Side-chain replacements in a nanobody directed at D-dopachrome decarboxylase

The starting design was a nanobody (VHH) whose three complementarity-determining regions (CDRs) sat along a helix of the target, D-dopachrome decarboxylase, and the loop that followed it.

Target sequence: MPFVELDTNLPANRVPAGLEKRLCAAAASILGKPADRVNVTVRPGLTMALSGSTEPCAQLSVSSIGVVGTAEDNRSHSAHFFEFLTKELALGQDRILIRFFPLESWQIGKIGTVVTFL

Starting nanobody: QVQLVESGGGLVQAGGSLRLSCAASGSIYYIIHMGWYRQAPGKQRELVAVIYGFGTTKYADSVEGRSTISSDNAKNTVYLQLSSLKPEDTAVYYCNAEVLLDTPNGDLGDYWGQGTQVTVSS

The two are predicted to dock like this:
């Protein structure tokens, strides 16, 4: 069950329409997960600095069970997410950062319990 | 809005090989994954193999080492090469795709082909 969160200082009218759906599909494909298990949030218009600059930028957080636990996997995920983000947001690679957060099933709450017991 | 057309099924002797093809057409923005399921008479439909848009593959244990799934993204087509076929591989093979539709709403769709019969004789 992936969680994908995009933070950007691009104003909302500069974020392509439907980006949340396309990011959901891309993340499902990159992570090898069903698209109906991917949860996406897009937060535009934020006050941000990246590498000491307030020029247009984005940060992506990717949390998932079982697929973000190694350097080799994350290297591949990073390459694909960067390709997606640079194209969609028209940002240079030096204006994007990605963080990966491995999750265990007991760290995800759903319907009053944790995913471990579902 | 999306159609999957399978081909390549038929009758084959045990130990033989077969290549299945599935072409997707219609209002497709992005194919998340394509793959193959099979169903023998009186049994549940089961995964055979799936390929995701960035090339990750998954195989059922029963066909691992005897099958290769590949794709031609320019043609929205997936191929399943089956080798060392056994009578237990006899089933109807269905193509499946999860797709982001190229429509104003951008909805997700889950589509199935009509199925192609594979029969493995001893």
């Amino acid at each position: 069950m992936p969680f994908v969160e995009l933070d950007t200082n691009l104003p909302a009218n500069r974020v392509p329409a439907g980006l949340e759906k396309r990011l959901c599909a891309a993340a499902a494909s990159i992570l090898g997960k069903p698209a109906d298990r991917v949860n996406v949030t897009v937060r535009p218009g934020l006050t941000m600095a990246l590498s000491g600059s307030t020029e247009p930028c984005a940060q992506l957080s990717v949390s998932s069970i079982g697929v973000v636990g190694t350097a080799e996997d994350n290297r591949s995920h990073s390459a694909h997410f960067f390709e997606f983000l640079t194209k969609e947001l028209a940002l240079g690679q030096d204006r994007i950062l990605i963080r990966f957060f491995p999750l265990e099933s007991w760290q995800i709450g759903k319907i009053g319990t944790v995913v471990t017991f579902l | 809005q999306v159609q999957l057309v399978e081909s390549g099924g038929g009758l084959v002797q045990a130990g033989g090989s077969l290549r299945l093809s599935c072409a997707a057409s219609g209002s497709i923005y992005y194919i998340i994954h394509m793959g193959w399921y099979r169903q023998a008479p009186g049994k549940q439909r089961e995964l055979v193999a799936v390929i995701y848009g960035f090339g990750t593959t998954k195989y059922a244990d029963s066909v691992e080492g005897r099958s290769t799934i590949s794709s031609d993204n320019a043609k929205n087509t997936v191929y399943l090469q089956l080798s060392s076929l056994k009578p237990e591989d006899t089933a109807v093979y269905y193509c499946n795709a999860e797709v982001l539709l190229d429509t104003p709403n951008g909805d997700l769709g889950d589509y199935w082909g009509q199925g192609t019969q594979v029969t493995v004789s001893s």

Residues were numbered sequentially along each chain, not by an antibody scheme. In CDR1, Tyr29 rested against target Arg22, while Tyr30 and Ile32 covered target Ala25 and Ser29. CDR2 gathered around the same serine and reached target Ile30, Gly32 and His80. CDR3 extended from target Lys21 to Ala35. All structures and effects described here were predicted by a model, and none was tested by experiment. Each mutant was made from, and compared with, the best design up to that point, called the working design.

1. E98I, in CDR3, was about level with the working design by the score and was not kept. Glu98 had lain against target Ala35 and hydrogen-bonded to its backbone, whereas isoleucine found no lasting contact. Elsewhere, binder Tyr30 gained contact with target Ala26 and lost its hydrogen bond to target Ser29. The glutamate's contacts therefore appeared dispensable.

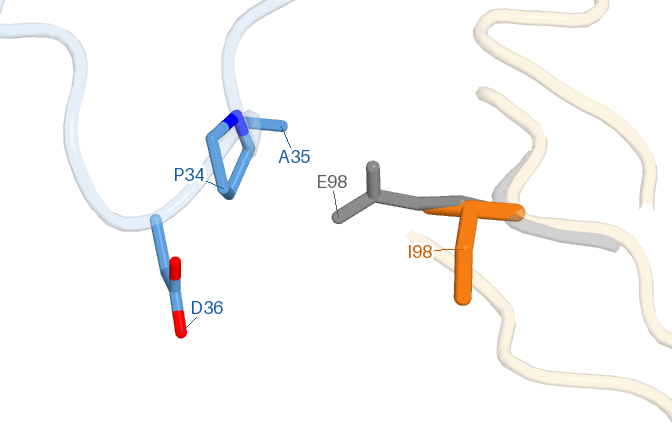
E98I, with the old side chain in gray, the new one in orange, and target Pro34, Ala35 and Asp36 in blue. Throughout, dashed lines are the polar contacts of just the one model drawn; the text counts only contacts that most of the models share.

2. Y52I, in CDR2, was less likely to bind, by the model, and was discarded. The tyrosine had covered target Ser29 and Gly32, and the mutant could not be placed reliably. A flat ring probably suited the exposed backbone around the glycine better than a short, branched chain did.

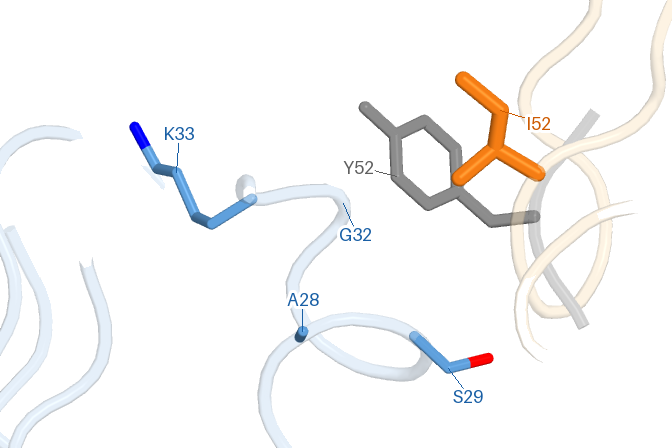
Y52I beside target Ala28, Ser29, Gly32 and Lys33.

3. Y29W, in CDR1, was inferior by the score, so tyrosine stayed. Its ring had rested against target Arg22, while the mutant's position was uncertain. Tryptophan can also stack with arginine, which suggested a difficulty of size or shape.

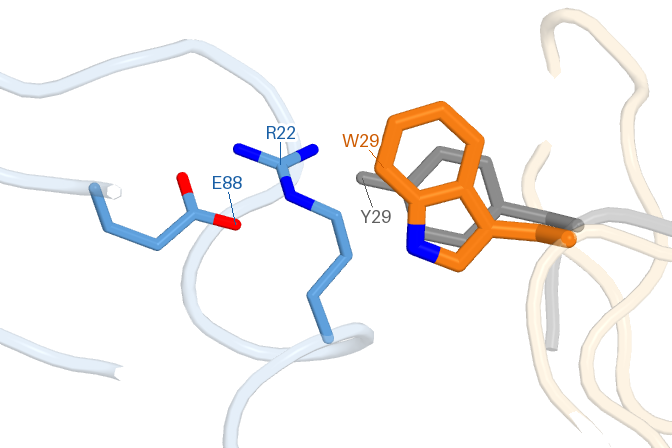
Y29W with target Arg22 and Glu88.

4. I32G, in CDR1, was expected to reduce affinity and was set aside. Ile32 had fitted against target Ala25, Ala28 and Ser29, and no dependable arrangement emerged without it. Removing the side chain presumably left these small helix residues uncovered and may have loosened the binder's loop.

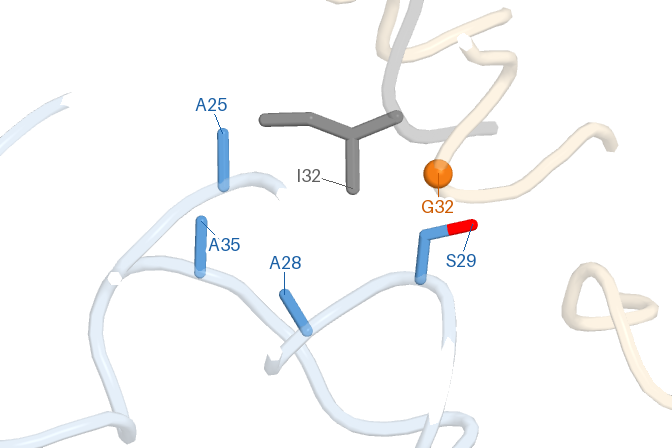
I32G facing target Ala25, Ala28, Ser29 and Ala35.

5. The charge reversal D107K, in CDR3, made binding less likely, by the model, and was rejected. Asp107 had formed a salt bridge with target Lys21. The mutant's placement was unreliable, but exchanging that attraction for two neighbouring positive charges was a plausible cause.

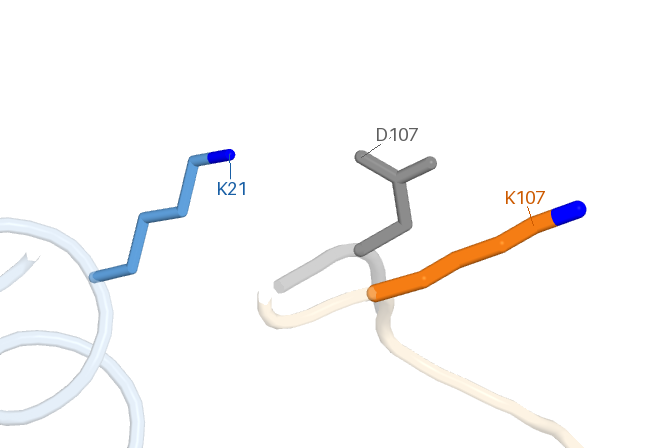
D107K near target Lys21.

6. I32M was inferior by the score and was dropped. Whether methionine kept the contacts with target Ala25, Ala28 and Ser29 was unclear, because the complex was poorly defined. Hydrophobicity alone seemed insufficient here, at least in a longer, more flexible chain.

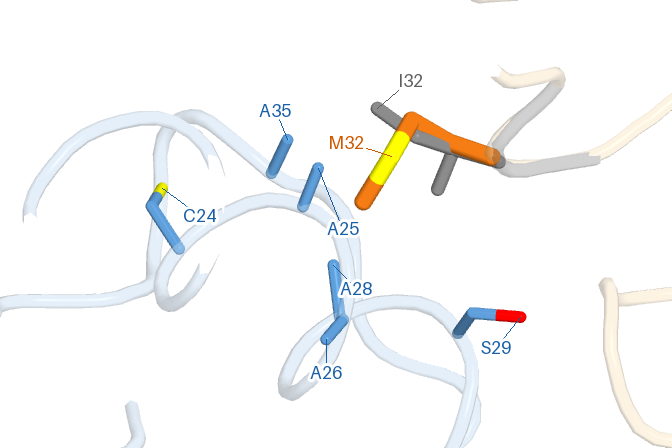
I32M laid onto the earlier design's pose, with target Cys24, Ala25, Ala26, Ala28, Ser29 and Ala35.

7. Y29I was expected to leave affinity about unchanged, and the working design stood. The mutant could not be positioned with certainty, so the fate of the contact with target Arg22 was unknown. With that reservation, the position seemed to accept a smaller aliphatic group more readily than the larger tryptophan.

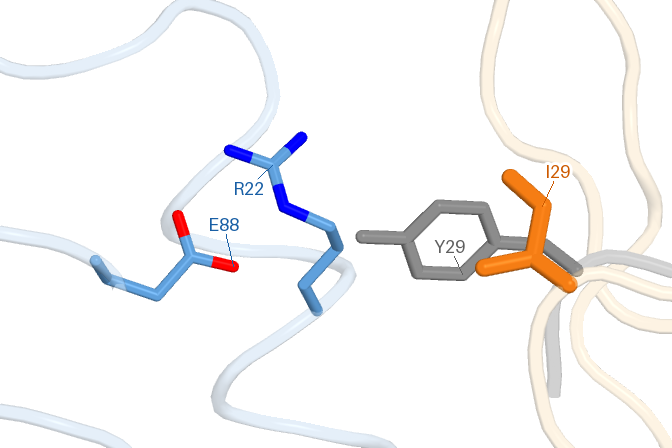
Y29I with target Arg22 and Glu88.

8. I32T was comparable to the working design by the score and was not adopted. Threonine still met target Ala25 and Ala28, although it no longer reached Ser29. Like isoleucine, it branches at the beta carbon, and this shared shape may have mattered more than its added polarity.

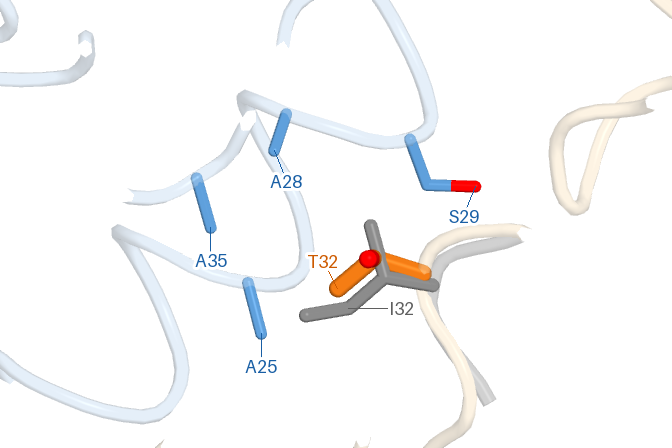
I32T beside target Ala25, Ala28, Ser29 and Ala35.

9. G106R, in CDR3, was expected to reduce affinity and was not retained. Gly106 had only grazed target Lys21, and the model found no trustworthy placement for the mutant. Arginine may have been repelled by the lysine, in keeping with the result for D107K.

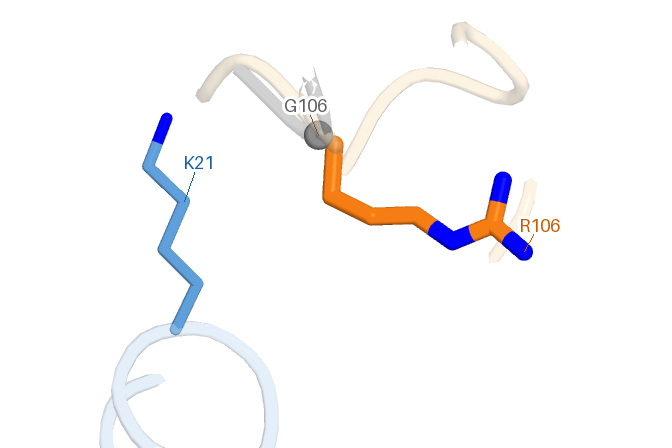
G106R near target Lys21.

10. By the model, I32L was less likely to bind, so isoleucine remained. Its fit against target Ala25, Ala28 and Ser29 gave way to an uncertain complex. Leucine has the same volume but branches one carbon further out. Together with the glycine, methionine and threonine mutants, this pointed to a preference for beta branching.

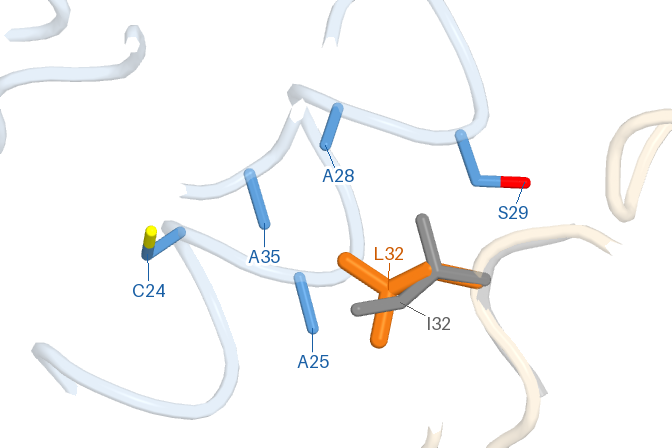
I32L laid onto the earlier design's pose, with target Cys24, Ala25, Ala28, Ser29 and Ala35.

11. L100T, in CDR3, proved inferior by the score and was discarded. Leu100 had lain against target Arg22 and Ala25, whereas the mutant's contacts could not be assigned reliably. The shorter, more polar threonine was probably a poorer partner for the alanine methyl group and the aliphatic stem of arginine.

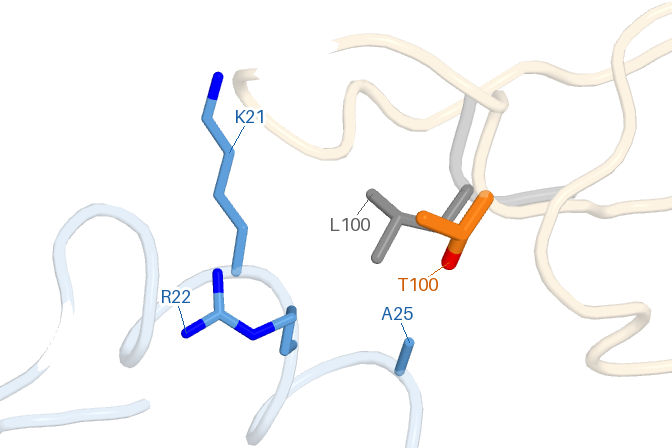
L100T with target Lys21, Arg22 and Ala25.

12. F54P, in CDR2, was far superior by the score and became the working design. Proline preserved the contacts with target Ser29, Ile30 and His80, although the backbone hydrogen bond from position 54 to Ser29 disappeared. Binder Tyr52 gained a hydrogen bond to the backbone of target Gly32. Because proline restricts backbone rotation, it may have held CDR2 in a shape that matched the end of the helix, outweighing the lost bond.

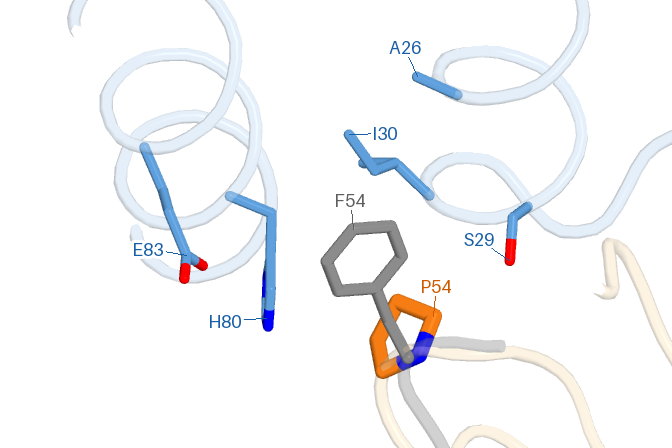
F54P among target Ala26, Ser29, Ile30, His80 and Glu83.

13. L108F, in CDR3, was expected to enhance affinity and was carried forward, giving F54P + L108F. Leucine had touched only target Ala35, whereas phenylalanine also reached Lys21, Cys24 and Ala25. The broader ring appeared to span a largely nonpolar patch that leucine had covered only at its edge.

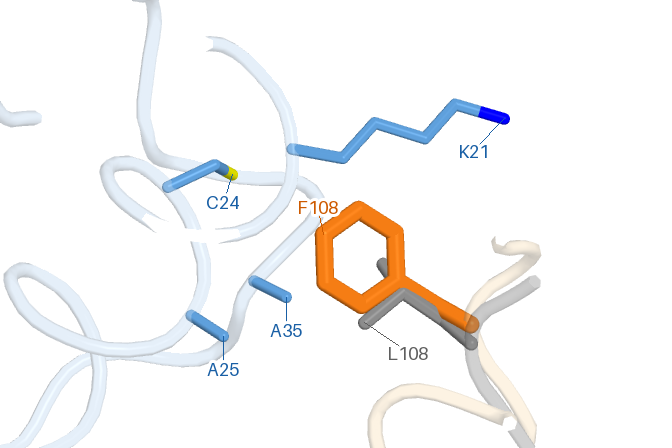
L108F facing target Lys21, Cys24, Ala25 and Ala35.

14. L100I was far less likely to bind than the new working design, by the model, and was rejected. Leu100 by then contacted target Lys21, Arg22 and Ala25, but its isomer yielded no reliable complex. Since threonine had also fared poorly, this position seemed to need leucine's shape and to disfavor beta branching, the reverse of position 32.

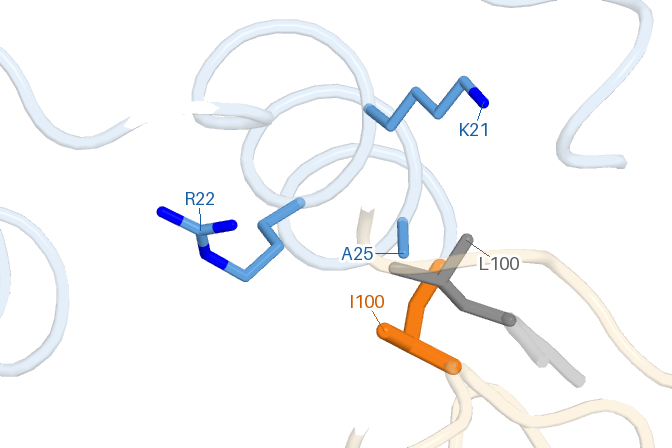
L100I with target Lys21, Arg22 and Ala25.

15. Y30R, in CDR1, was expected to reduce affinity greatly and was dropped. Tyr30 had covered target Ala25, Ala26 and Ser29 and hydrogen-bonded to the serine, while the mutant's placement remained doubtful. A flexible, charged chain was probably a poor substitute for a ring lying across small, uncharged residues.

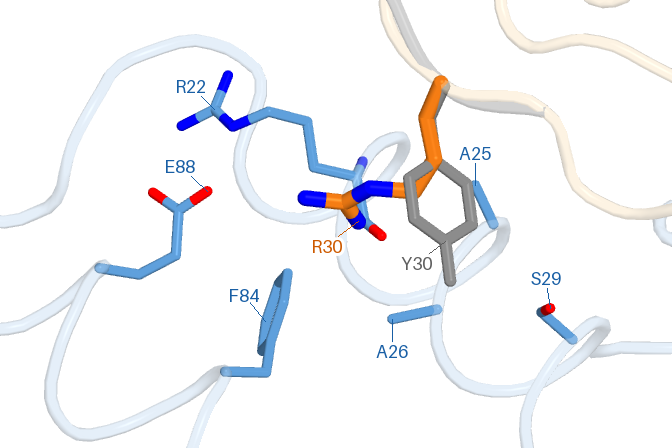
Y30R laid onto the earlier design's pose, with target Arg22, Ala25, Ala26, Ser29, Phe84 and Glu88.

16. G53A, in CDR2, was inferior by the score, and glycine was retained. The backbone hydrogen bond from position 53 to target Ser29 survived, but binder Tyr30 lost its bond to that serine. The same loss had accompanied E98I without penalty, so it was unlikely to be the whole explanation. The added methyl group may have crowded or strained the turn.

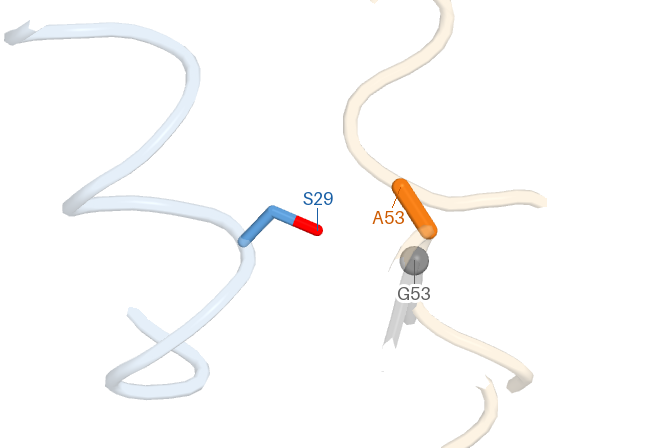
G53A beside target Ser29.

17. G106W was more likely to bind, by the model, and joined the working design. Tryptophan kept the backbone hydrogen bond that glycine by then made to target Lys21, and added packing against Gly18, Lys21 and Arg22. The salt bridge from binder Asp107 to target Lys21 was lost, but the new surface apparently more than compensated. Arginine's earlier result at this position thus seemed to reflect charge more than bulk, although it came from a different background.

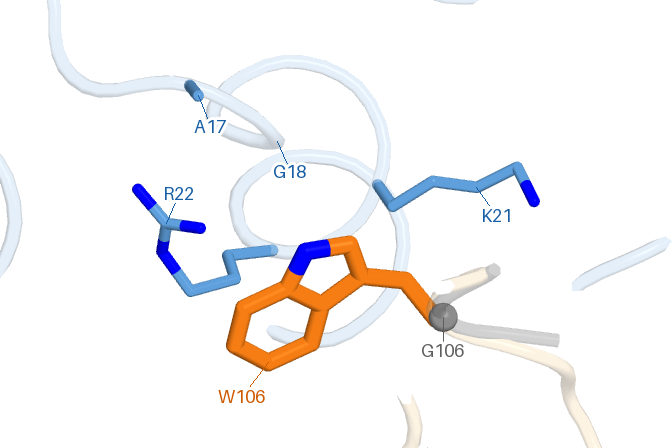
G106W with target Ala17, Gly18, Lys21 and Arg22.

18. N105D, in CDR3, was about as likely to bind as the working design, by the model, and was not kept. Both residues hydrogen-bonded to target Lys21 through their backbone, which probably explained why the side chain's charge made little difference.

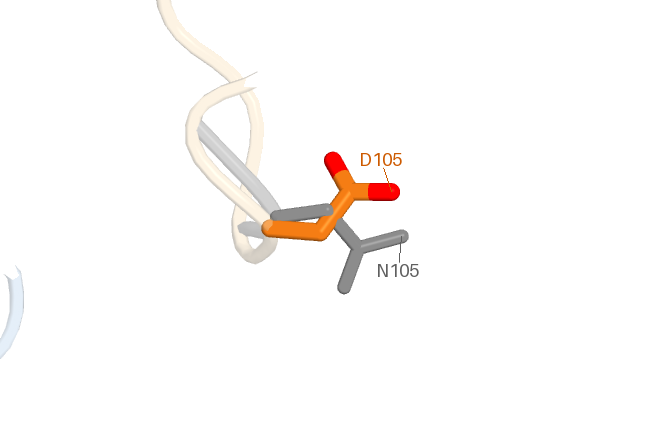
N105D, with no target residue close enough to be drawn.

The best design overall was F54P + G106W + L108F. It was far superior to the starting nanobody by the score, and its interface was predicted with confidence.

Final nanobody: QVQLVESGGGLVQAGGSLRLSCAASGSIYYIIHMGWYRQAPGKQRELVAVIYGPGTTKYADSVEGRSTISSDNAKNTVYLQLSSLKPEDTAVYYCNAEVLLDTPNWDFGDYWGQGTQVTVSS

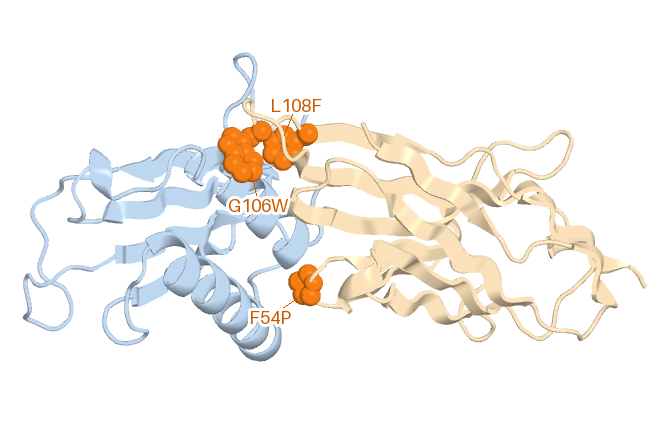
The whole final complex, with the target in pale blue, the binder in pale orange and the side chains that differ from the start as orange spheres.

Taken together, the predictions favored a binder that closely covered the target helix from Lys21 to Ser29 and continued to Gly32 and Ala35. The small target residues in this region were best served by tyrosines at binder positions 30 and 52, a beta-branched isoleucine or threonine at 32, and glycine followed by proline at 53 and 54. Toward target Lys21 and Arg22, the model preferred broad nonpolar contact, supplied by leucine at binder position 100, tryptophan at 106 and phenylalanine at 108. Binder positions 29, 98 and 105 each tolerated a replacement without gain.

The predictions disfavored positive charge at binder positions 30, 106 and 107, extra bulk at 29 and 53, isoleucine in place of the ring at 52, and glycine or methionine at 32. They also argued against treating leucine and isoleucine as interchangeable: at positions 32 and 100, where the side chain branched appeared to matter even when its size stayed the same.